Client: The residue that catches my eye here is a methionine, exposed on the surface among glycines and prolines. It belongs to our target, RidA from Acetobacteraceae, an enamine deaminase that clears reactive enamine intermediates. Here is the target sequence: MPEITRFMPPKGGRAYPPFAQSVRHGPTLYVSGIGPMGPDGVPEGFEAQFALVMQHLHRALKEGGSDMQNILKANVLLTRVEDVALMNRLYAEAFPADHLPARTTCVVAALPVPEFLLEIECIAAVY
Client: And here is the starting binder, a helical miniprotein: MSKKETEKEAKKQAKRFKKEAKKERKRLREEYGFDQEQIDDVLEYAAWGFFAEGNRSLEDLVEDYLNR

Predicted complex (target, then binder):
Amino acid sequence: MPEITRFMPPKGGRAYPPFAQSVRHGPTLYVSGIGPMGPDGVPEGFEAQFALVMQHLHRALKEGGSDMQNILKANVLLTRVEDVALMNRLYAEAFPADHLPARTTCVVAALPVPEFLLEIECIAAVY
Amino acid sequence: MSKKETEKEAKKQAKRFKKEAKKERKRLREEYGFDQEQIDDVLEYAAWGFFAEGNRSLEDLVEDYLNR
């Protein structure tokens, strides 16, 4: 009964990844993992990568009808344990202090692009 | 692969991307008349394939986008 809307990334030929950017089901938006890929490739350094991920996250939330204040759960995926402290500092500045989501933080063996130091996925409410 | 070998491979791949992207940006501007935003959209798409797949030329990935 609740409507399902799939927000697709820009189409490209056969190289298009086999997943939606996000999926809305009723009042809930499920955002795919966002990595720090841009038109100039992957930025050098954790701070630059984190900033690009946040830029993409803001855009994906807006396109799905949500925003940073309506994130319910965030999963932060890192590839290096030494980045946890810096991630927490940047995260605290980027996420609204009065609307902090539930969070999981993981250090994983690898992400799909070896240059990625992080990805973030989230589940958000749609208003 | 060790962390040092992975970092060396990543720098090599970034250098290769930068060289190929310069050629593709010029081609998109000159042959297709794309503005900066259009070129950035193409290259962001193509960069995913380039870094995730590792062995495709950027030109081929750009052509995938253009033939959508």
């Amino acid at each position: 009964m609740p409507e399902i809307t799939r927000f697709m990334p820009p189409k490209g030929g056969r190289a298009y990844p086999p997943f939606a950017q996000s999926v809305r089901h009723g009042p809930t938006l499920y955002v795919s993992g966002i990595g720090p890929m841009g038109p100039d490739g992957v930025p050098e350094g954790f701070e630059a990568q984190f900033a690009l991920v946040m830029q993409h996250l803001h855009r994906a939330l807006k396109e799905g009808g949500s925003d940073m204040q309506n994130i319910l759960k965030a999963n932060v995926l890192l590839t290096r344990v030494e980045d946890v402290a810096l991630m927490n500092r940047l995260y605290a500045e980027a996420f609204p202090a009065d609307h902090l989501p539930a969070r999981t933080t993981c250090v994983v063996a690898a992400l799909p692009v070896p240059e990625f130091l992080l990805e973030i996925e989230c589940i958000a409410a749609v208003y | 692969m060790s962390k040092k070998e992975t970092e060396k491979e990543a720098k090599k791949q970034a250098k290769r991307f930068k060289k190929e992207a310069k050629k593709e940006r010029k081609r998109l501007r000159e042959e297709y008349g794309f503005d900066q935003e259009q070129i950035d959209d193409v290259l962001e798409y193509a960069a995913w394939g380039f870094f995730a797949e590792g062995n495709r030329s950027l030109e081929d990935l750009v052509e995938d986008y253009l033939n959508r």

Consultant: That methionine is the target's Met37. Around it lie loops rich in proline and glycine, with Val113 and Phe116 adding greasy surface and Asp40, Glu44 and Glu115 adding negative charge. The binder's helix 2 lies over Met37, and helix 1 runs along the Asp40 side. Everything I say about binding is a computed prediction, structures and outcomes alike, taken from a model's score for the interface; none of it is measured.

Client: Take the starting design as the baseline. What is the expected binding outcome of F17L + Y65F + R68E?

Consultant: In the baseline, Phe17 on helix 1 sits against the target's Asp40 and Gly41. Tyr65 on helix 3 makes slight contact with Lys11 and Gly12, and Arg68 at the chain's end rests on the same two residues. The candidate is likely impaired relative to the baseline, which stays. Its modelled pose is too uncertain to show new contacts, so the contacts don't explain the loss, and no single mutation can be blamed.

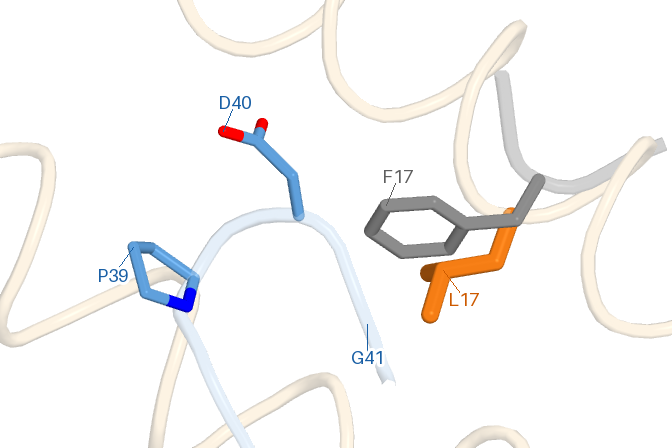
F17L beside the target's Pro39, Asp40 and Gly41, with the old side chain in gray, the new one in orange and the target's residues in blue. These views use one predicted model apiece and draw its polar contacts as dashes; some don't hold up in repeat predictions, and the text doesn't count them.

Client: Would F17L + Y45F + D64E tighten or loosen the grip on the target?

Consultant: Phe17 is the same residue as before, against Asp40 and Gly41. Tyr45, on helix 2, lies against the target's Gly12 and Tyr16, while Asp64 on helix 3 only grazes Gly13. The prediction is that the grip loosens, and by a large margin, so the baseline stays. Again the candidate has no pose firm enough to read. Y45F removes a hydroxyl, which may matter beside Tyr16, but the three changes can't be separated.

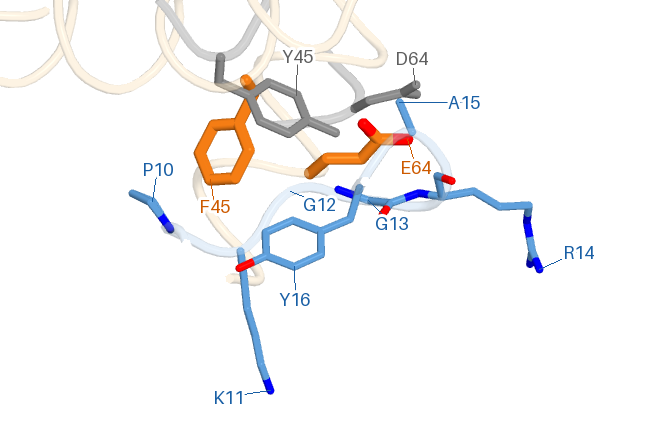
Y45F and D64E, laid onto the earlier design's pose, near the target's Pro10 to Tyr16.

Client: Does E44S cost us anything in binding to the target?

Consultant: Glu44 is on helix 2, resting on the target's Gly38 and Pro39 and forming a salt bridge with the target's Arg59. Yes, some binding is predicted to be lost, and the baseline is kept. The serine's own contacts can't be read with confidence. Serine is much smaller than glutamate, so it probably gives up surface that had covered the loop.

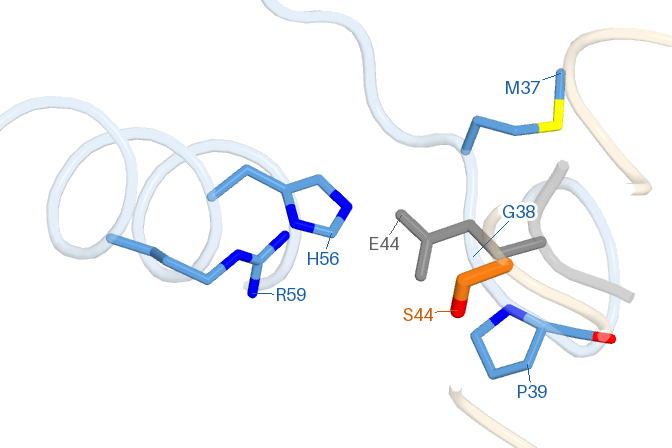
E44S near the target's Met37, Gly38, Pro39, His56 and Arg59.

Client: What binding outcome is expected for L43Y + A47L + R56I?

Consultant: Leu43 and Ala47 both sit on helix 2, the first against the target's Pro39 and the second against Met37. Arg56, in the loop after that helix, has no lasting contact with the target. The candidate is likely to be much impaired, so the baseline is unchanged. No trustworthy pose shows where the new side chains go. Two of them are bulkier than what they replace on the buried face of helix 2, so crowding is a plausible cause, though the trio can't be untangled.

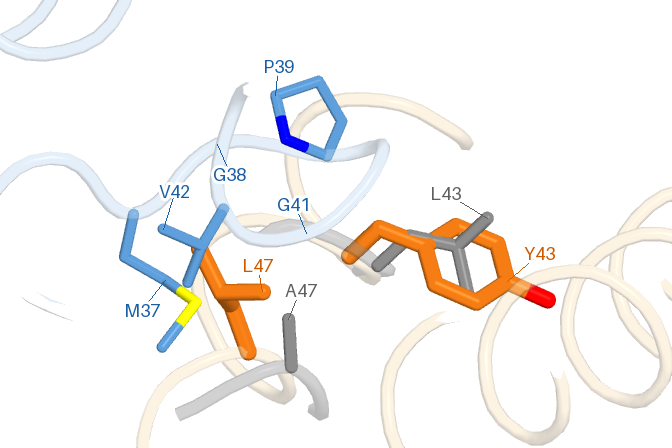
L43Y and A47L, laid onto the earlier design's pose, near the target's Met37, Gly38, Pro39, Gly41 and Val42.

Client: Staying in that loop, would G54R tighten or loosen the grip?

Consultant: Gly54 has no side chain and no steady contact with the target. The prediction is a much tighter grip, and G54R becomes the new baseline. Arg54 now lies on the target's Pro114 and pairs with Glu115 in a salt bridge. The likely reason is simple: a positive charge meets a negative one where nothing was before. Elsewhere, Lys3 gains a salt bridge with the target's Glu82, Trp48 reaches Pro17 and Phe51 reaches Val42, while Tyr45 lets go of Gly12 and Arg68 of Lys11.

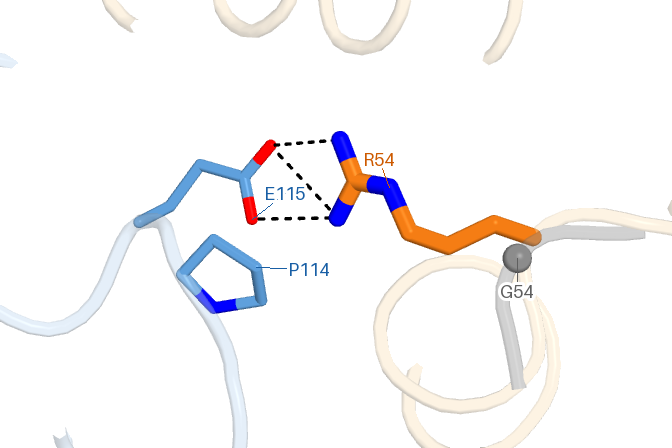
G54R beside the target's Pro114 and Glu115.

Client: With Arg54 in place, does A14R cost us anything in binding?

Consultant: Ala14 is on helix 1 and has no steady contact with the target. No cost is predicted; binding improves, and the baseline now carries A14R as well as G54R. Arg14 hydrogen-bonds to the backbone of the target's Val42 and Pro43 and lies against Glu44 and Glu115. Its positive charge probably suits those two acidic residues. Arg68 also settles back onto Lys11.

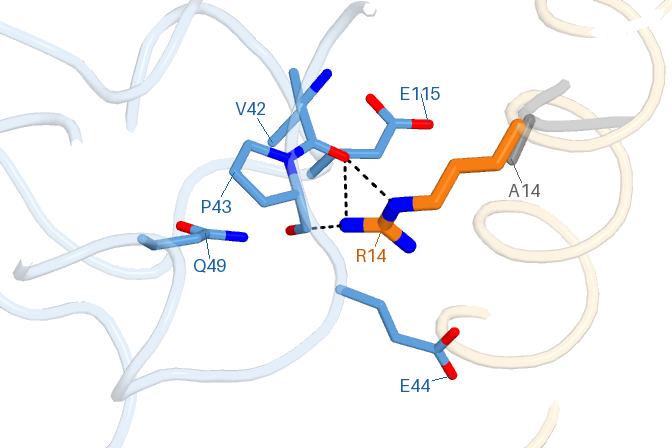
A14R near the target's Val42, Pro43, Glu44, Gln49 and Glu115.

Client: What is the expected outcome of D40G + F51Y + R54Q against this baseline?

Consultant: The binder's own Asp40, on helix 2, touches the target's Pro39. Phe51, near the end of the same helix, covers the target's Met37, Gly41, Val42 and Glu115. Arg54 holds Pro114 and Glu115. The candidate is likely much impaired, and the baseline stands. Gly40 makes only slight contact with Pro39, Tyr51 keeps all of the phenylalanine's contacts, and Gln54 finds no steady partner. Trp48 also loses Tyr16, and Arg68 loses Lys11. Losing the charge opposite Glu115 probably contributes, but the three changes came together.

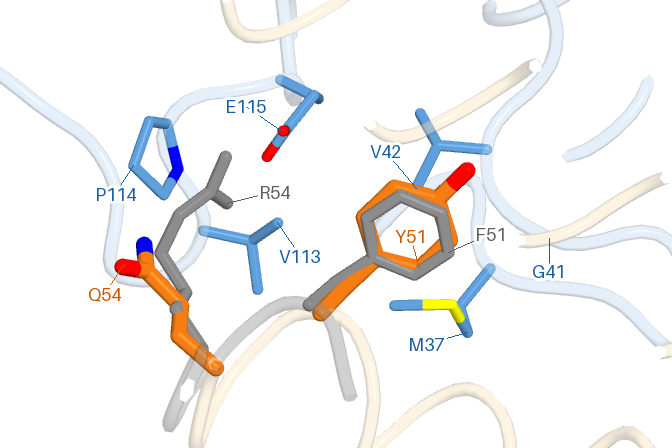
F51Y and R54Q near the target's Met37, Gly41, Val42, Val113, Pro114 and Glu115.

Client: Would F51S alone tighten or loosen the grip?

Consultant: Phe51 is still the residue spread over the target's Met37, Gly41, Val42 and Glu115. The predicted result is a much looser grip, so the phenylalanine stays in the baseline. Ser51 makes only light contact with Met37, Val113, Pro114 and Glu115, and both Ala10's contact with Glu115 and Arg68's with Lys11 disappear. A small polar side chain likely can't replace a large aromatic one on this greasy patch.

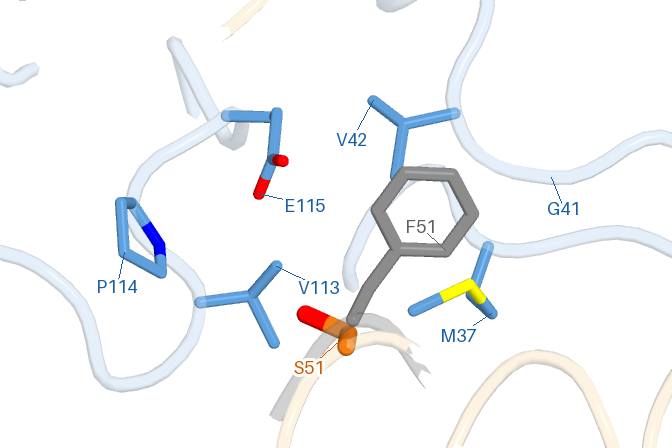
F51S near the target's Met37, Gly41, Val42, Val113, Pro114 and Glu115.

Client: Does L43M + E44Y + R54G cost us anything?

Consultant: Leu43 rests on the target's Pro39, Glu44 on Gly38 and Pro39, and Arg54 on Pro114 with its salt bridge to Glu115. Yes, binding is predicted to suffer, and the baseline holds. Met43 keeps Pro39, and Tyr44 even adds Met37 to its neighbors. Gly54, however, touches nothing steadily. The lost charge pair is the likeliest reason, though this combination can't prove it.

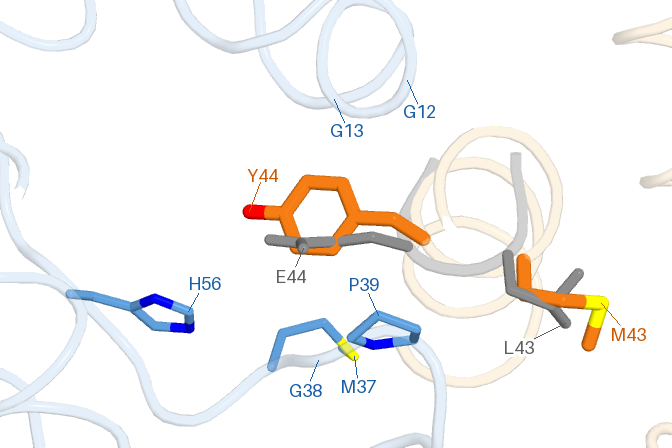
L43M and E44Y near the target's Gly12, Gly13, Met37, Gly38, Pro39 and His56.

Client: Then take position 54 by itself. What is expected of R54P?

Consultant: Arg54 has the same role as before, lying on the target's Pro114 and paired with Glu115. The candidate is likely much impaired, and the baseline keeps its arginine. Pro54 has no steady contact with the target. Proline carries no charge to offer Glu115, which is probably a large part of the loss.

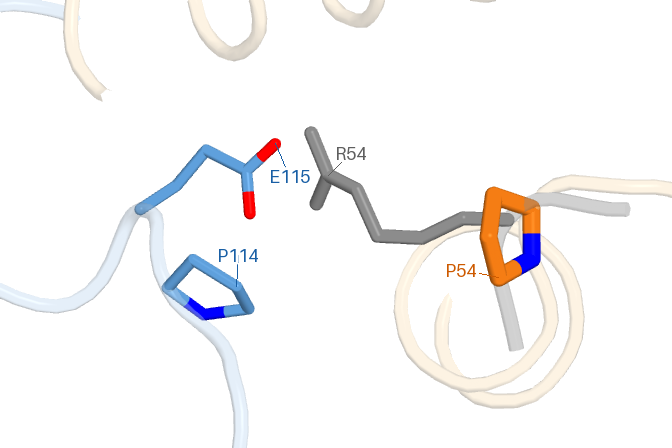
R54P beside the target's Pro114 and Glu115.

Client: Would R14Y + L43M + W48Y tighten or loosen the grip?

Consultant: Arg14 hydrogen-bonds to the backbone of the target's Val42 and Pro43 and lies against Glu44 and Glu115. Leu43 sits on Pro39. Trp48, in the middle of helix 2, covers Tyr16, Met37, Val113 and Phe116. The grip is expected to loosen greatly, and the baseline stays. Tyr14 keeps only Glu44, Met43 keeps Pro39, and Tyr48 keeps Tyr16 and Met37 but loses Val113 and Phe116. Arg68 loses Lys11 too. Tyrosine is smaller than tryptophan and, unlike arginine, uncharged, so either swap could be responsible.

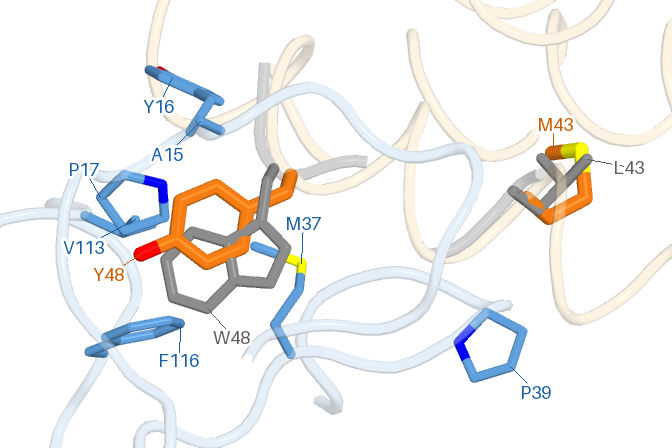
W48Y and L43M near the target's Ala15, Tyr16, Pro17, Met37, Pro39, Val113 and Phe116.

Client: Does A47S cost us anything in binding?

Consultant: Ala47 faces the target's Met37 from helix 2. Yes, a large loss is predicted, and the baseline keeps alanine. The candidate's pose is too uncertain to show what the serine touches. The two side chains are close in size, so the added polar group against a greasy methionine is the likelier problem.

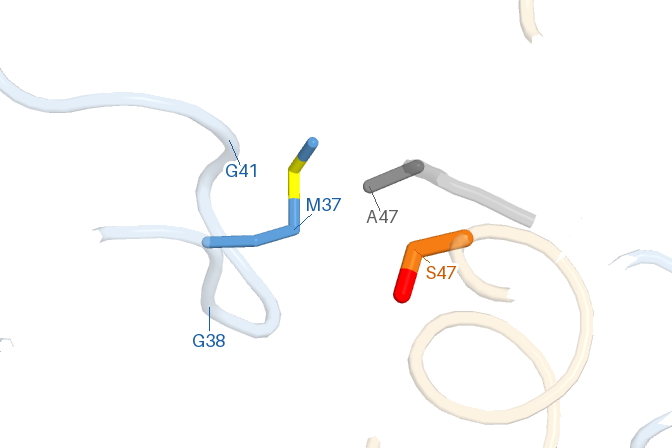
A47S, laid onto the earlier design's pose, near the target's Met37, Gly38 and Gly41.

Client: What is expected of Q13M + D41E + A52L?

Consultant: Gln13 on helix 1 has a slight contact with the target's Glu115. The binder's Asp41, on helix 2, has no steady contact, and Ala52, near the end of that helix, touches Val113 only lightly. The candidate is likely improved relative to the baseline, and all three mutations are carried forward. Met13 still only skims Glu115, and Glu41 makes slight contact with Pro10 and Lys11. Leu52 now rests on Pro17, Pro112 and Val113. A larger greasy side chain there plausibly helps, but the three mutations have not been separated.

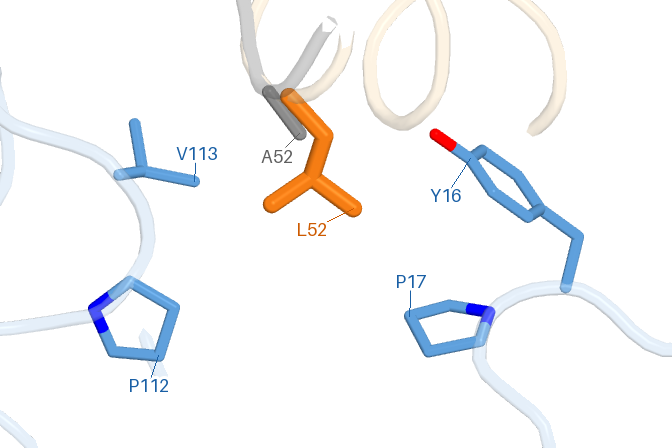
A52L near the target's Tyr16, Pro17, Pro112 and Val113.

Client: On that new baseline, would A10N tighten or loosen the grip?

Consultant: Ala10 lies on helix 1, against the target's Glu115. Neither is likely: predicted binding is about the same, and the baseline keeps alanine. Asn10 hydrogen-bonds to the backbone of Pro114 and touches both Pro114 and Glu115, while Arg14 moves back onto Glu115. The contacts don't explain why these additions bring no predicted gain.

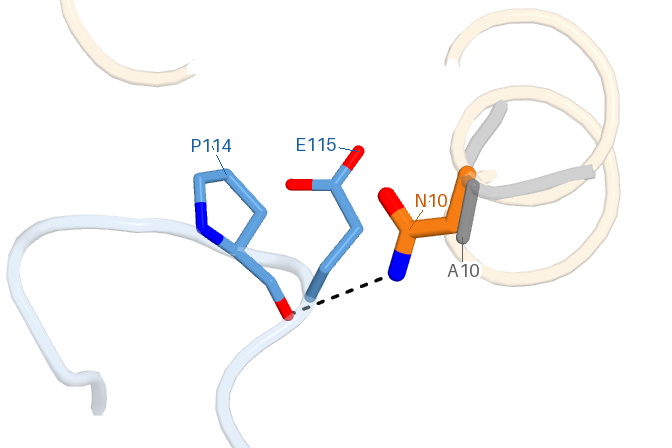
A10N beside the target's Pro114 and Glu115.

Client: Does R14Q cost us anything?

Consultant: In this baseline Arg14 hydrogen-bonds to the backbone of the target's Val42 and Pro43 and lies against Glu44. Yes, some binding is predicted to be lost, so the arginine stays. Gln14 still hydrogen-bonds to backbone, now at Asp40 and Val42, and touches Gly41 and Val42. The binder's Glu7 also gains a salt bridge with the target's Arg80. Glutamine is polar but uncharged, so the missing attraction to Glu44 is the probable cause.

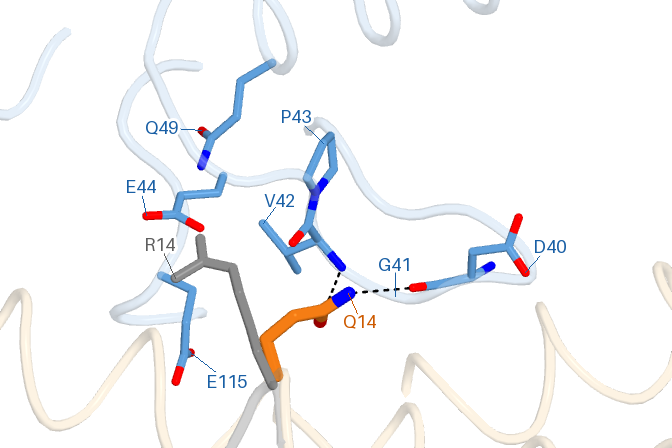
R14Q near the target's Asp40, Gly41, Val42, Pro43, Glu44, Gln49 and Glu115.

Client: What binding outcome is expected for E44L?

Consultant: Glu44 now rests on the target's Gly38 and Pro39. The candidate is likely comparable to the baseline, which is left as it is. Leu44 covers Met37 and Gly38 instead. It is still a sizeable side chain, which may be why losing the charge costs so little. Within the binder, Arg68 moves up against Arg14, putting two positive charges close together.

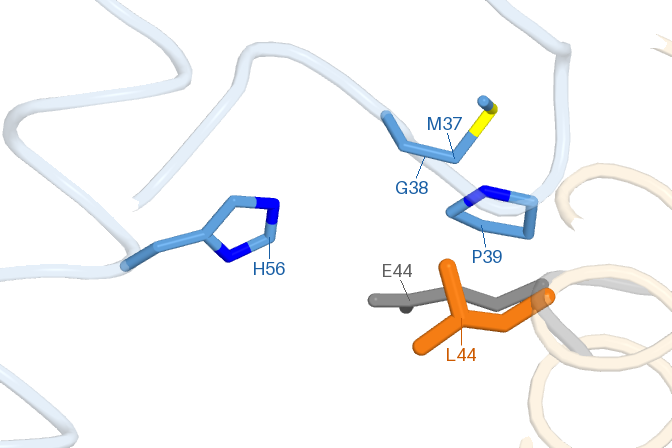
E44L near the target's Met37, Gly38, Pro39 and His56.

Client: F51S again, this time on the current baseline: would it tighten or loosen the grip?

Consultant: Phe51 now covers the target's Val113 as well as Met37, Gly41, Val42 and Glu115. The grip is again expected to loosen by a large margin, and the baseline keeps phenylalanine. Ser51 holds on to Val113 alone, although Trp48 gains contact with that same valine. The loss of broad aromatic surface is the likely reason here too.

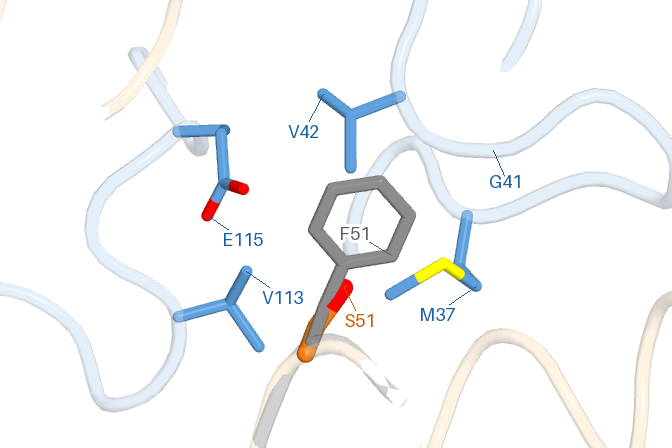
F51S near the target's Met37, Gly41, Val42, Val113 and Glu115.

Client: And L43M alone, does it cost us anything?

Consultant: Leu43 sits on the target's Pro39. No cost is predicted; binding holds at about the same level, and the baseline keeps leucine. Met43 rests on the same proline. Both side chains are greasy and similar in size, which probably makes them interchangeable here.

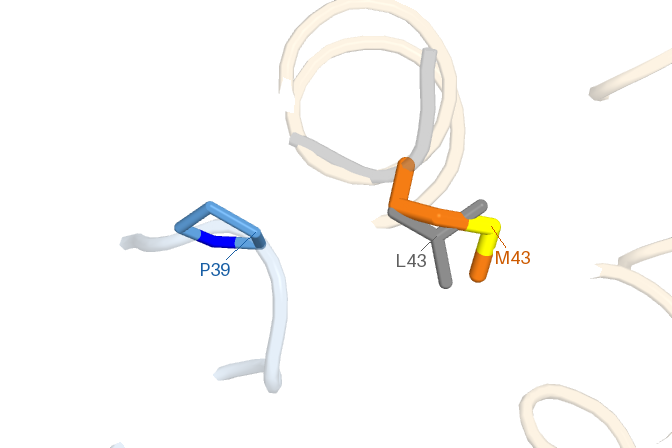
L43M beside the target's Pro39.

Client: So which design comes out best?

Consultant: The baseline as it stands, carrying Q13M, A14R, D41E, A52L and G54R. It is predicted to bind far better than the starting design, with a confidently modelled interface. Whether it binds in reality is unknown. Its sequence: MSKKETEKEAKKMRKRFKKEAKKERKRLREEYGFDQEQIDEVLEYAAWGFFLERNRSLEDLVEDYLNR

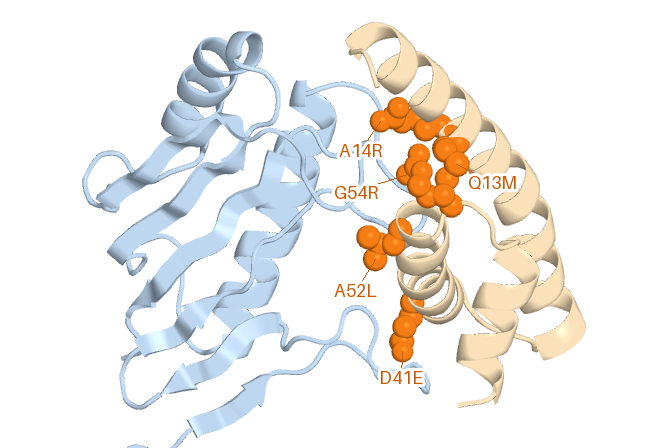
The whole final complex, with the target in pale blue, the binder in pale orange and the side chains that differ from the start as orange spheres.

Client: What does this target want from a binder?

Consultant: The predictions favor a greasy center with positive charge at its edges. In the center, position 51 needs a large aromatic: serine is predicted to fail badly there on two different baselines, while tyrosine was only tried alongside other changes. Position 47, facing Met37, favors small and nonpolar. Serine is predicted to cost a lot, and leucine appeared only in a losing combination. Trp48 covers much of the same greasy surface, and its one replacement, tyrosine, also came in a losing group.

Client: And the edges?

Consultant: Position 54 wants arginine, opposite Glu115. Glycine and proline are both predicted to be much weaker in direct comparisons, and glutamine lost in company. Position 14 also wants arginine, near Glu44, since alanine and glutamine are both predicted to be weaker.

Client: Where is there freedom?

Consultant: Position 43 accepts leucine or methionine, and position 10 alanine or asparagine. Position 44 takes glutamate or leucine, but serine looks too small. Leucine at 52 is promising, with the caution that it arrived with two other mutations. Phe17, Tyr45, Tyr65 and Arg68 changed only in losing groups, so their separate worth is open.

Client: And what should a designer avoid?

Consultant: The predictions argue against small polar side chains facing Met37 and its greasy neighbors, and against giving up the positive charges beside Glu44 and Glu115. They also warn against judging by contacts alone: A10N gains several and is still predicted to bind no better.